# Reading the interface between a minibinder and a TerB family protein

The target was a TerB family tellurite resistance protein from Bacteroidota, or possibly one domain of it: MNTAYQDLYTGLGYLFYSVAASDGRIPKAETGRLKELIERHWLPYENSRDEFGTDAAYYIDIIFDYAVDQELPAEDAYSNFLEVHAEHKALFDDDLKRLVERTASGIAEAMAGVNKSERAVLNRLHRFLRQ

The starting design was a 79-residue minibinder: SKALTRFKIRIAFLAIAAVKAGKSFDEFMDWLKEEYPEDYEEVIALGDEFIKFVKDVFNVIKKYGESEESKKAILKKIR

Predicted starting complex, target first:
Amino acid sequence: MNTAYQDLYTGLGYLFYSVAASDGRIPKAETGRLKELIERHWLPYENSRDEFGTDAAYYIDIIFDYAVDQELPAEDAYSNFLEVHAEHKALFDDDLKRLVERTASGIAEAMAGVNKSERAVLNRLHRFLRQ
Amino acid sequence: SKALTRFKIRIAFLAIAAVKAGKSFDEFMDWLKEEYPEDYEEVIALGDEFIKFVKDVFNVIKKYGESEESKKAILKKIR
Repeated sequence: MNTAYQDLYTGLGYLFYSVAASDGRIPKAETGRLKELIERHWLPYENSRDEFGTDAAYYIDIIFDYAVDQELPAEDAYSNFLEVHAEHKALFDDDLKRLVERTASGIAEAMAGVNKSERAVLNRLHRFLRQ
Repeated sequence: SKALTRFKIRIAFLAIAAVKAGKSFDEFMDWLKEEYPEDYEEVIALGDEFIKFVKDVFNVIKKYGESEESKKAILKKIR
């Protein structure tokens, strides 16, 4: 038996953290929401070639929480993912790539939404004060 | 260290797999020795404190399963 899928899910935990941390530290209060997003995508994920029957979301969550706790620089977490990808390229089939991309996109959207609202308020205030 | 942390994570994930397969702690250690002899030798070389870490992870998963409680407990032991 080999640990390829355990390694894969370790790399994905670091990747998803790196997306969430790209603009700076993740407030610990937000980690629950981000993990729920990860779990929504990865709890139903099954891979029949995984000899251990590994529950992807459980392992991804542990690594995500570890990265949050250690306040890893986003670049370091992304490098950890790249090492895993280089070691296990064959595991990245089209279905996995799509799921990874959907998860990463969802995290980025969750992190950006407040900034749009703040921009609108700041523009309204600017126009008001210039009257 | 980064290398020690990577090894802690690796062994914790193997212990989780062993508990899911219904192994006792002693069966896990025998399985590790047989299937992953280099990992087994590293666990032994790191000494009694690391063996306690492995035992603690094993017991956490046996007690709580794959749960929020066990994720928190494992994280605390890894750091």

The site centered on a target helix bearing Y58, Y59, I62, I63 and Y66, a nonpolar strip edged by acidic D61, D65 and D69. The target's N-terminus and its F52 loop lay nearby. The binder met this surface mainly through helices 1 and 5. Every structure and outcome here reflects a prediction model's view of the interface, not a laboratory measurement.

Each variant was made from, and compared with, the best design so far, called the working design. Residues belong to the binder unless identified as the target's.

## Along helix 1

With I9->K and R10->K together, predicted binding was far weaker. I9 had rested against target I63, and R10 had hydrogen-bonded to target T3. The variant could not be placed reliably on the target. Burying a charge beside an isoleucine was a plausible cause, but the two mutations were not separated.

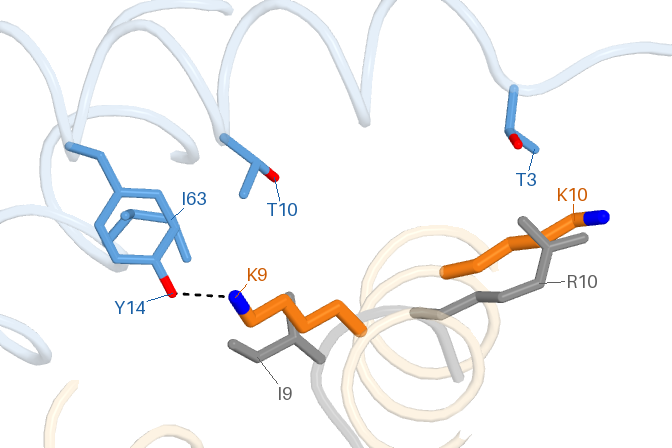
I9->K and R10->K are shown with old side chains in gray, new ones in orange, and target T3, T10, Y14 and I63 in blue. Only one of the repeated predictions is pictured each time, with dashes for its possible hydrogen bonds; only those that persist from model to model count as bonds in the text.

F13->Y scored far below the working design. F13 had nestled among target Q6, Y59, I62 and I63. Tyrosine added a hydrogen bond to the backbone of target Y59 but lost target I62, and K20 lost its salt bridge to target D55. Accommodating the hydroxyl probably disturbed a close, largely nonpolar fit.

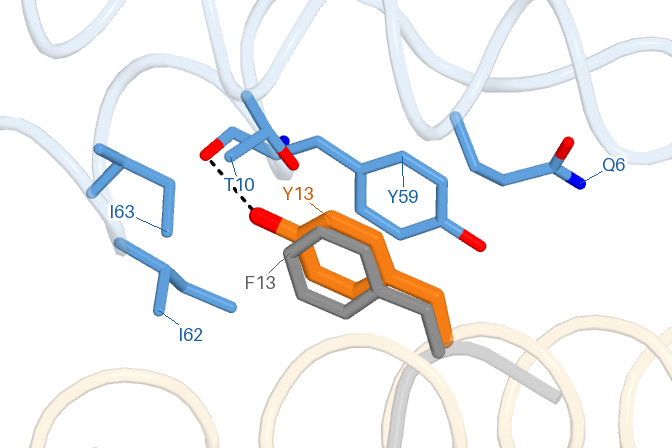
F13->Y is shown among target Q6, Y59, I62 and I63.

The pair A17->E and A18->E strengthened predicted binding and entered the working design. Where A17 had touched target F52, E17 reached target M1, Q6 and Y59, hydrogen-bonding to that tyrosine. This apparently outweighed the nearby negative charge of target D55 and the loss of R10's bond to target T3. E18 only grazed target M1, making E17 the likelier, though unproven, contributor.

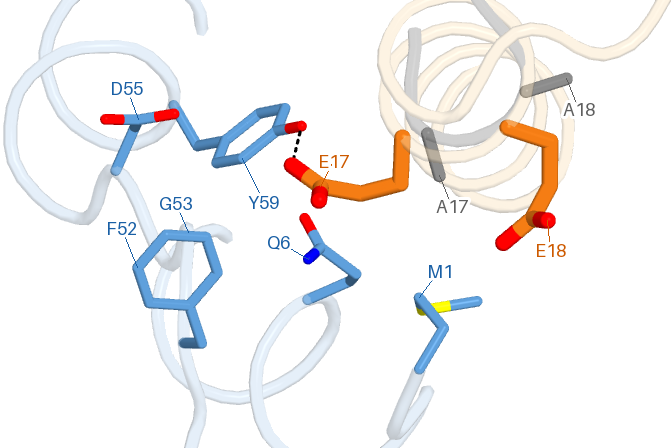
A17->E and A18->E appear with target M1, Q6, F52, D55 and Y59.

After I16->F, predicted binding was much weaker. Both side chains lay against target Y58 and Y59, so the contacts did not explain the drop. The rigid ring may have been too bulky there.

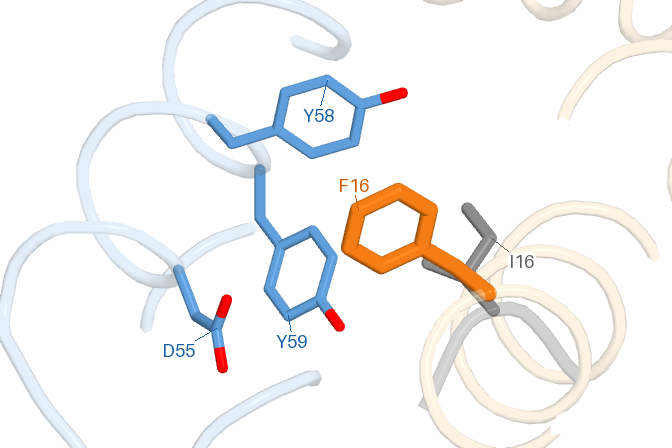
I16->F is shown beside target D55, Y58 and Y59.

## Helix 5 and the loop before it

The K71->Y variant fell far below the working design. On helix 5, K71 had formed salt bridges with target E39 and D61 while leaning on target Y58 and I62. No dependable binding arrangement emerged with tyrosine, suggesting that this acidic edge favored a positive charge.

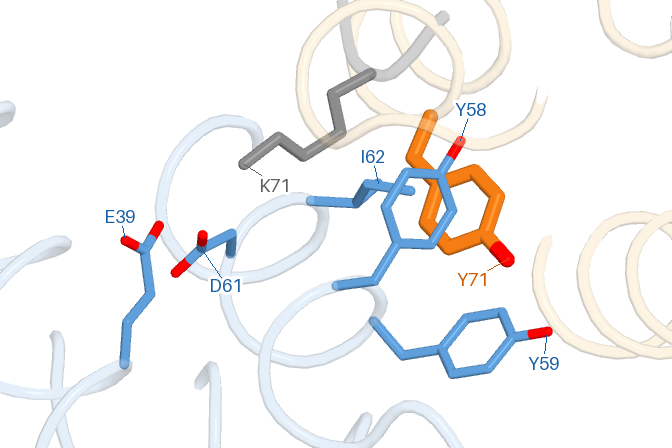
K71->Y, laid onto the earlier design's pose, appears with target E39, Y58, D61 and I62.

In the loop, E66->L left predicted binding about the same and was not kept. Leucine removed a negative charge near target D55 and still touched target Y58, but packing against target D55 disappeared, as did I74's contact with target I62. The gain and losses may have canceled.

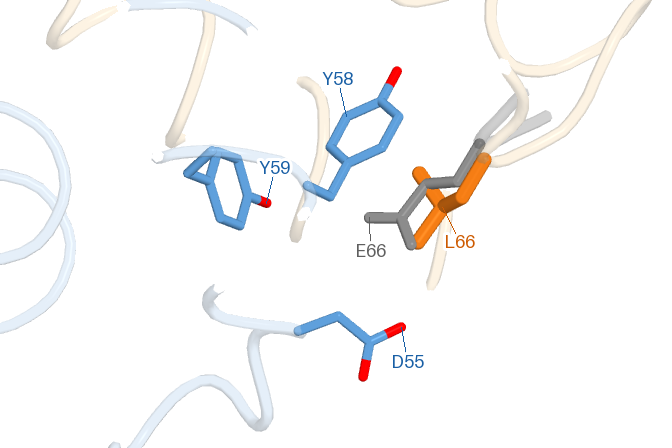
E66->L is shown near target D55, Y58 and Y59.

## The center and its rim

F13->M made predicted binding far weaker. Methionine retained target Q6 and Y59 but lost target I62 and I63, and I74 also parted from target I62. Taken with the tyrosine variant, this suggested a pocket suited to an unsubstituted aromatic ring.

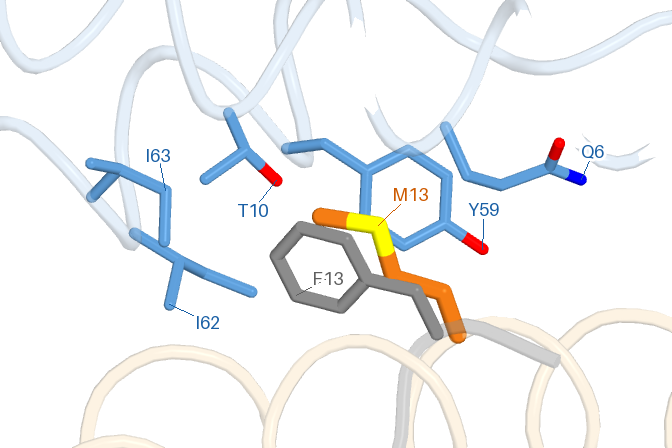
F13->M is shown among target Q6, Y59, I62 and I63.

A variant combining K2->Q, R10->N and R79->W scored below the working design. All three original residues had only brushed the target. On helix 1, Q2 and N10 formed hydrogen bonds to target N80 and D7, respectively, while the terminal W79 found no steady partner. R6 switched its salt bridge from target E83 to target D7, and T5 and L14 lost their packing. The new bonds evidently did not compensate, though no single mutation could be blamed.

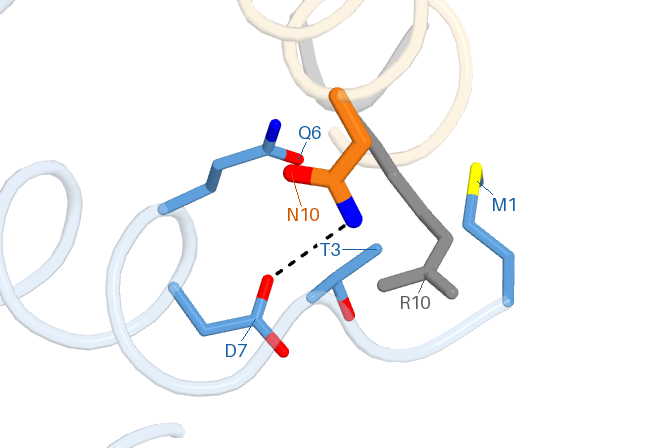
R10->N appears with target M1, T3, Q6 and D7.

Predicted binding weakened with T5->I and W31->V. Isoleucine met target Y66, as threonine had, while valine on helix 2 gave up tryptophan's slight contact with target M1. L14 also lost target T3. Removing the large ring may have loosened this rim, but either mutation could have been responsible.

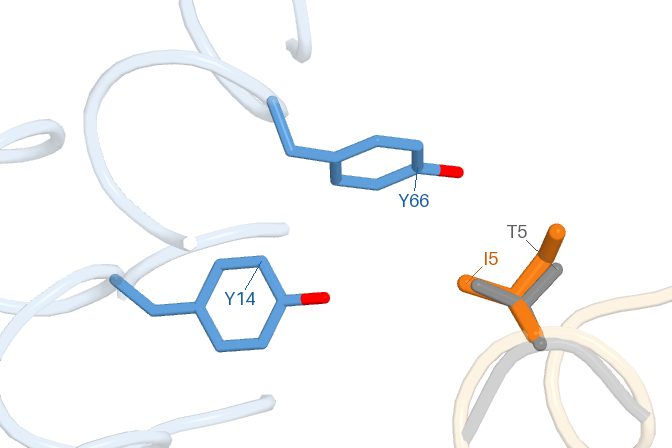
T5->I is shown beside target Y14 and Y66.

## The helices facing the nonpolar strip

Together, S67->A, K71->L and L75->P scored far below the working design. S67 had skimmed target Y58, K71 had supplied salt bridges, and L75 had lain against target D65 and Y66. The variant's placement was uncertain. Both the lost charge and proline's tendency to break a helix were plausible causes.

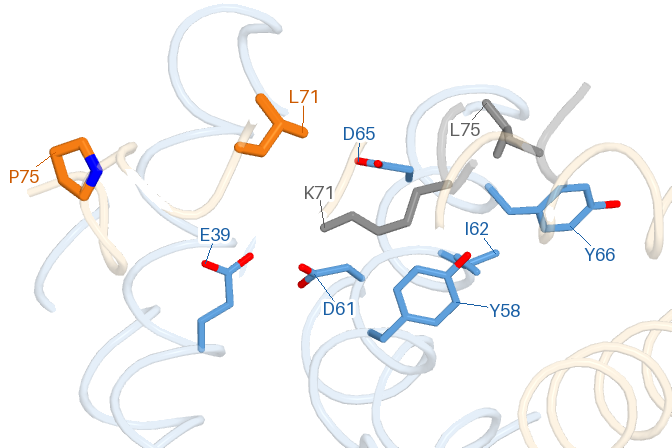
K71->L and L75->P, laid onto the earlier design's pose, appear with target E39, D61, D65 and Y66.

For K2->M, L14->D and I16->G, predicted binding was much weaker. K2 had made only glancing contact with target N80, whereas L14 had covered target T3 and I16 had met target Y58 and Y59. No convincing complex emerged. Aspartate put charge at a packing position, and glycine removed a side chain and favors helices poorly, so either could have mattered.

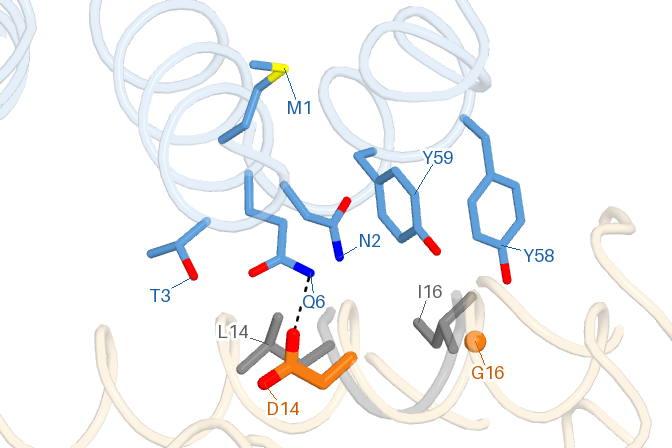
L14->D and I16->G are shown with target T3, Q6, Y58 and Y59.

L75->V scored above the working design and was carried forward. Valine kept leucine's contacts with target D65 and Y66 and added target I62 and D69. Elsewhere, E68 gained a salt bridge to target K35, although it also neared acidic target D65, and F13 gained a backbone hydrogen bond with target Q6. The shorter side chain may have let helix 5 settle more snugly.

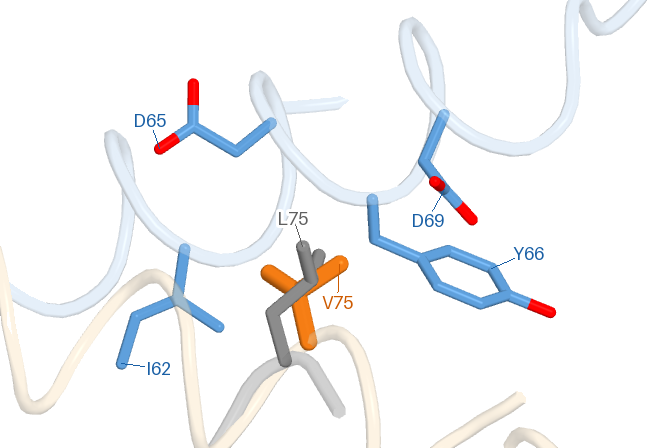
L75->V is shown among target I62, D65, Y66 and D69.

## Around and behind the contact face

Combining E18->A, F53->Q and K77->F gave stronger predicted binding, and this variant became the working design. These positions, on helices 1, 4 and 5, had no steady target contact before or after. R10 regained its bond to target T3, F13's backbone hydrogen bond moved to target Y59, and E17's packing shifted from target Y59 to target F52. The benefit was presumably indirect and could not be assigned to one mutation, but E18 was evidently dispensable.

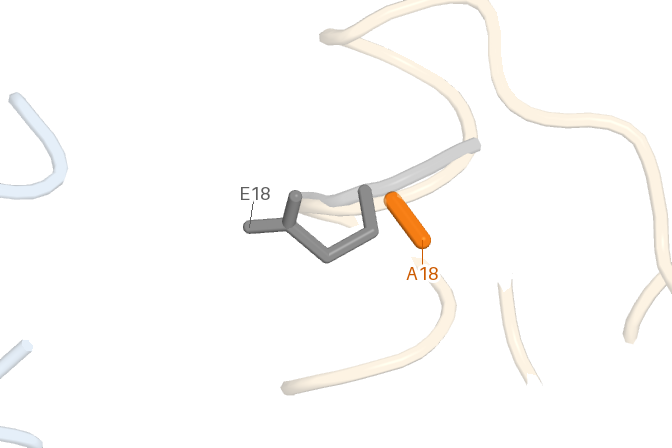
E18->A is shown with no target residue close enough to draw.

W31->L with G65->W scored below the working design. W31 had by now settled against target F52, and loop residue G65 had lightly touched target Y58. Neither replacement held a steady contact. Y36 lost its packing on target T3, and S70 replaced S67 as a hydrogen-bonding partner of target Y58. Both variants lacking W31 fared worse, hinting that its ring mattered, although each carried another mutation.

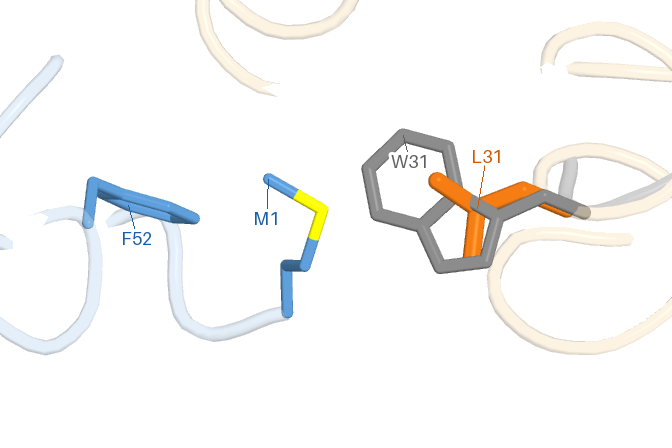
W31->L appears with target M1 and F52.

## Polar contacts beside the strip

Shortening a side chain with E17->D weakened predicted binding. Aspartate still hydrogen-bonded to target Y59 and added a bond to target Q6, but lost the packing against target F52. F13's backbone bond with target Y59 also vanished. With charge unchanged, glutamate's extra reach seemed to make the difference.

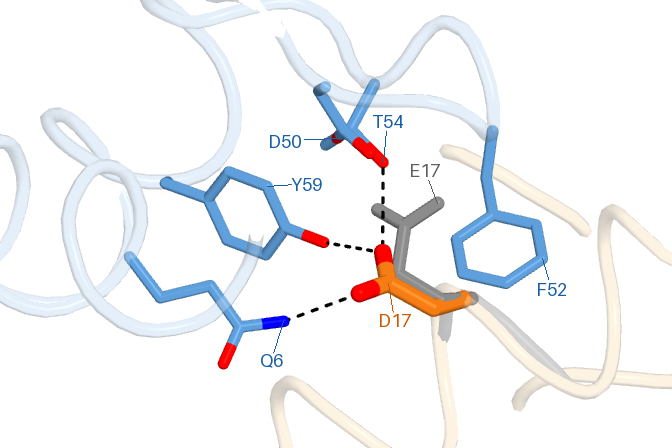
E17->D is shown near target Q6, F52 and Y59.

With E17->L, K71->Y and V75->N, predicted binding was far weaker. L17 kept target F52 but could not hydrogen-bond to target Y59. Y71 lay against target Y58, D61 and I62 without lysine's salt bridge. N75 retained only target Y66, and E68 lost its bridge to target K35. K71->Y had already been damaging alone, so the cost of the other mutations remained unclear.

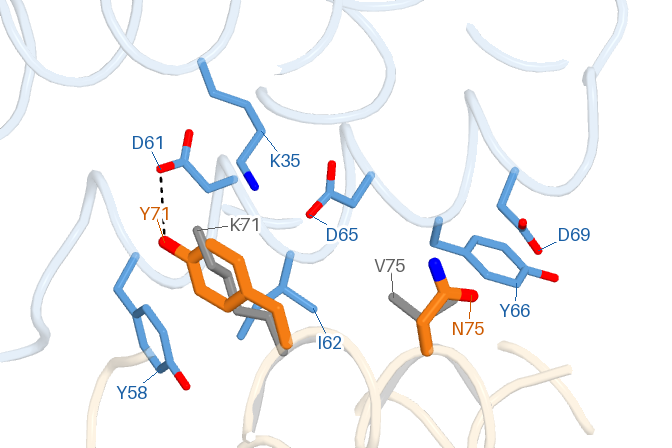
K71->Y and V75->N appear with target Y58, D61, I62, D65, Y66 and D69.

## The interface as a whole

The best design carried A17->E, F53->Q, L75->V and K77->F. It scored far above the starting design, and its interface was predicted with confidence.

Its sequence was: SKALTRFKIRIAFLAIEAVKAGKSFDEFMDWLKEEYPEDYEEVIALGDEFIKQVKDVFNVIKKYGESEESKKAIVKFIR

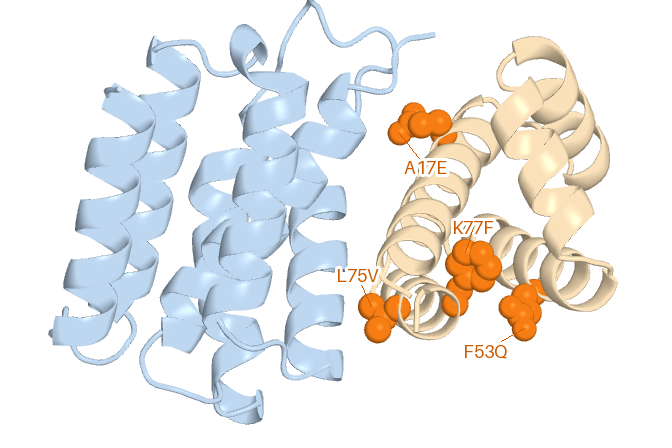
The final complex shows the target in pale blue, the binder in pale orange, and side chains that differ from the start as orange spheres.

The predictions favored closely fitted nonpolar side chains along the target's strip: phenylalanine at 13 against target I62 and I63, isoleucine at 16 against target Y58 and Y59, and compact valine at 75 against target Y66. Beside these, they favored long charged residues that both packed and bonded: glutamate at 17 for target F52 and Y59, and lysine at 71 for target Y58, I62 and D61. Support for I9, L14, W31, Q53 and F77 came only from combined mutations.

The changes to avoid, by these predictions, were tyrosine or methionine at 13, a bulky ring at 16, a shorter acid at 17 and loss of the positive charge at 71. Proline or glycine in the contact helices, and charged or polar replacements at nonpolar packing positions, were also suspect.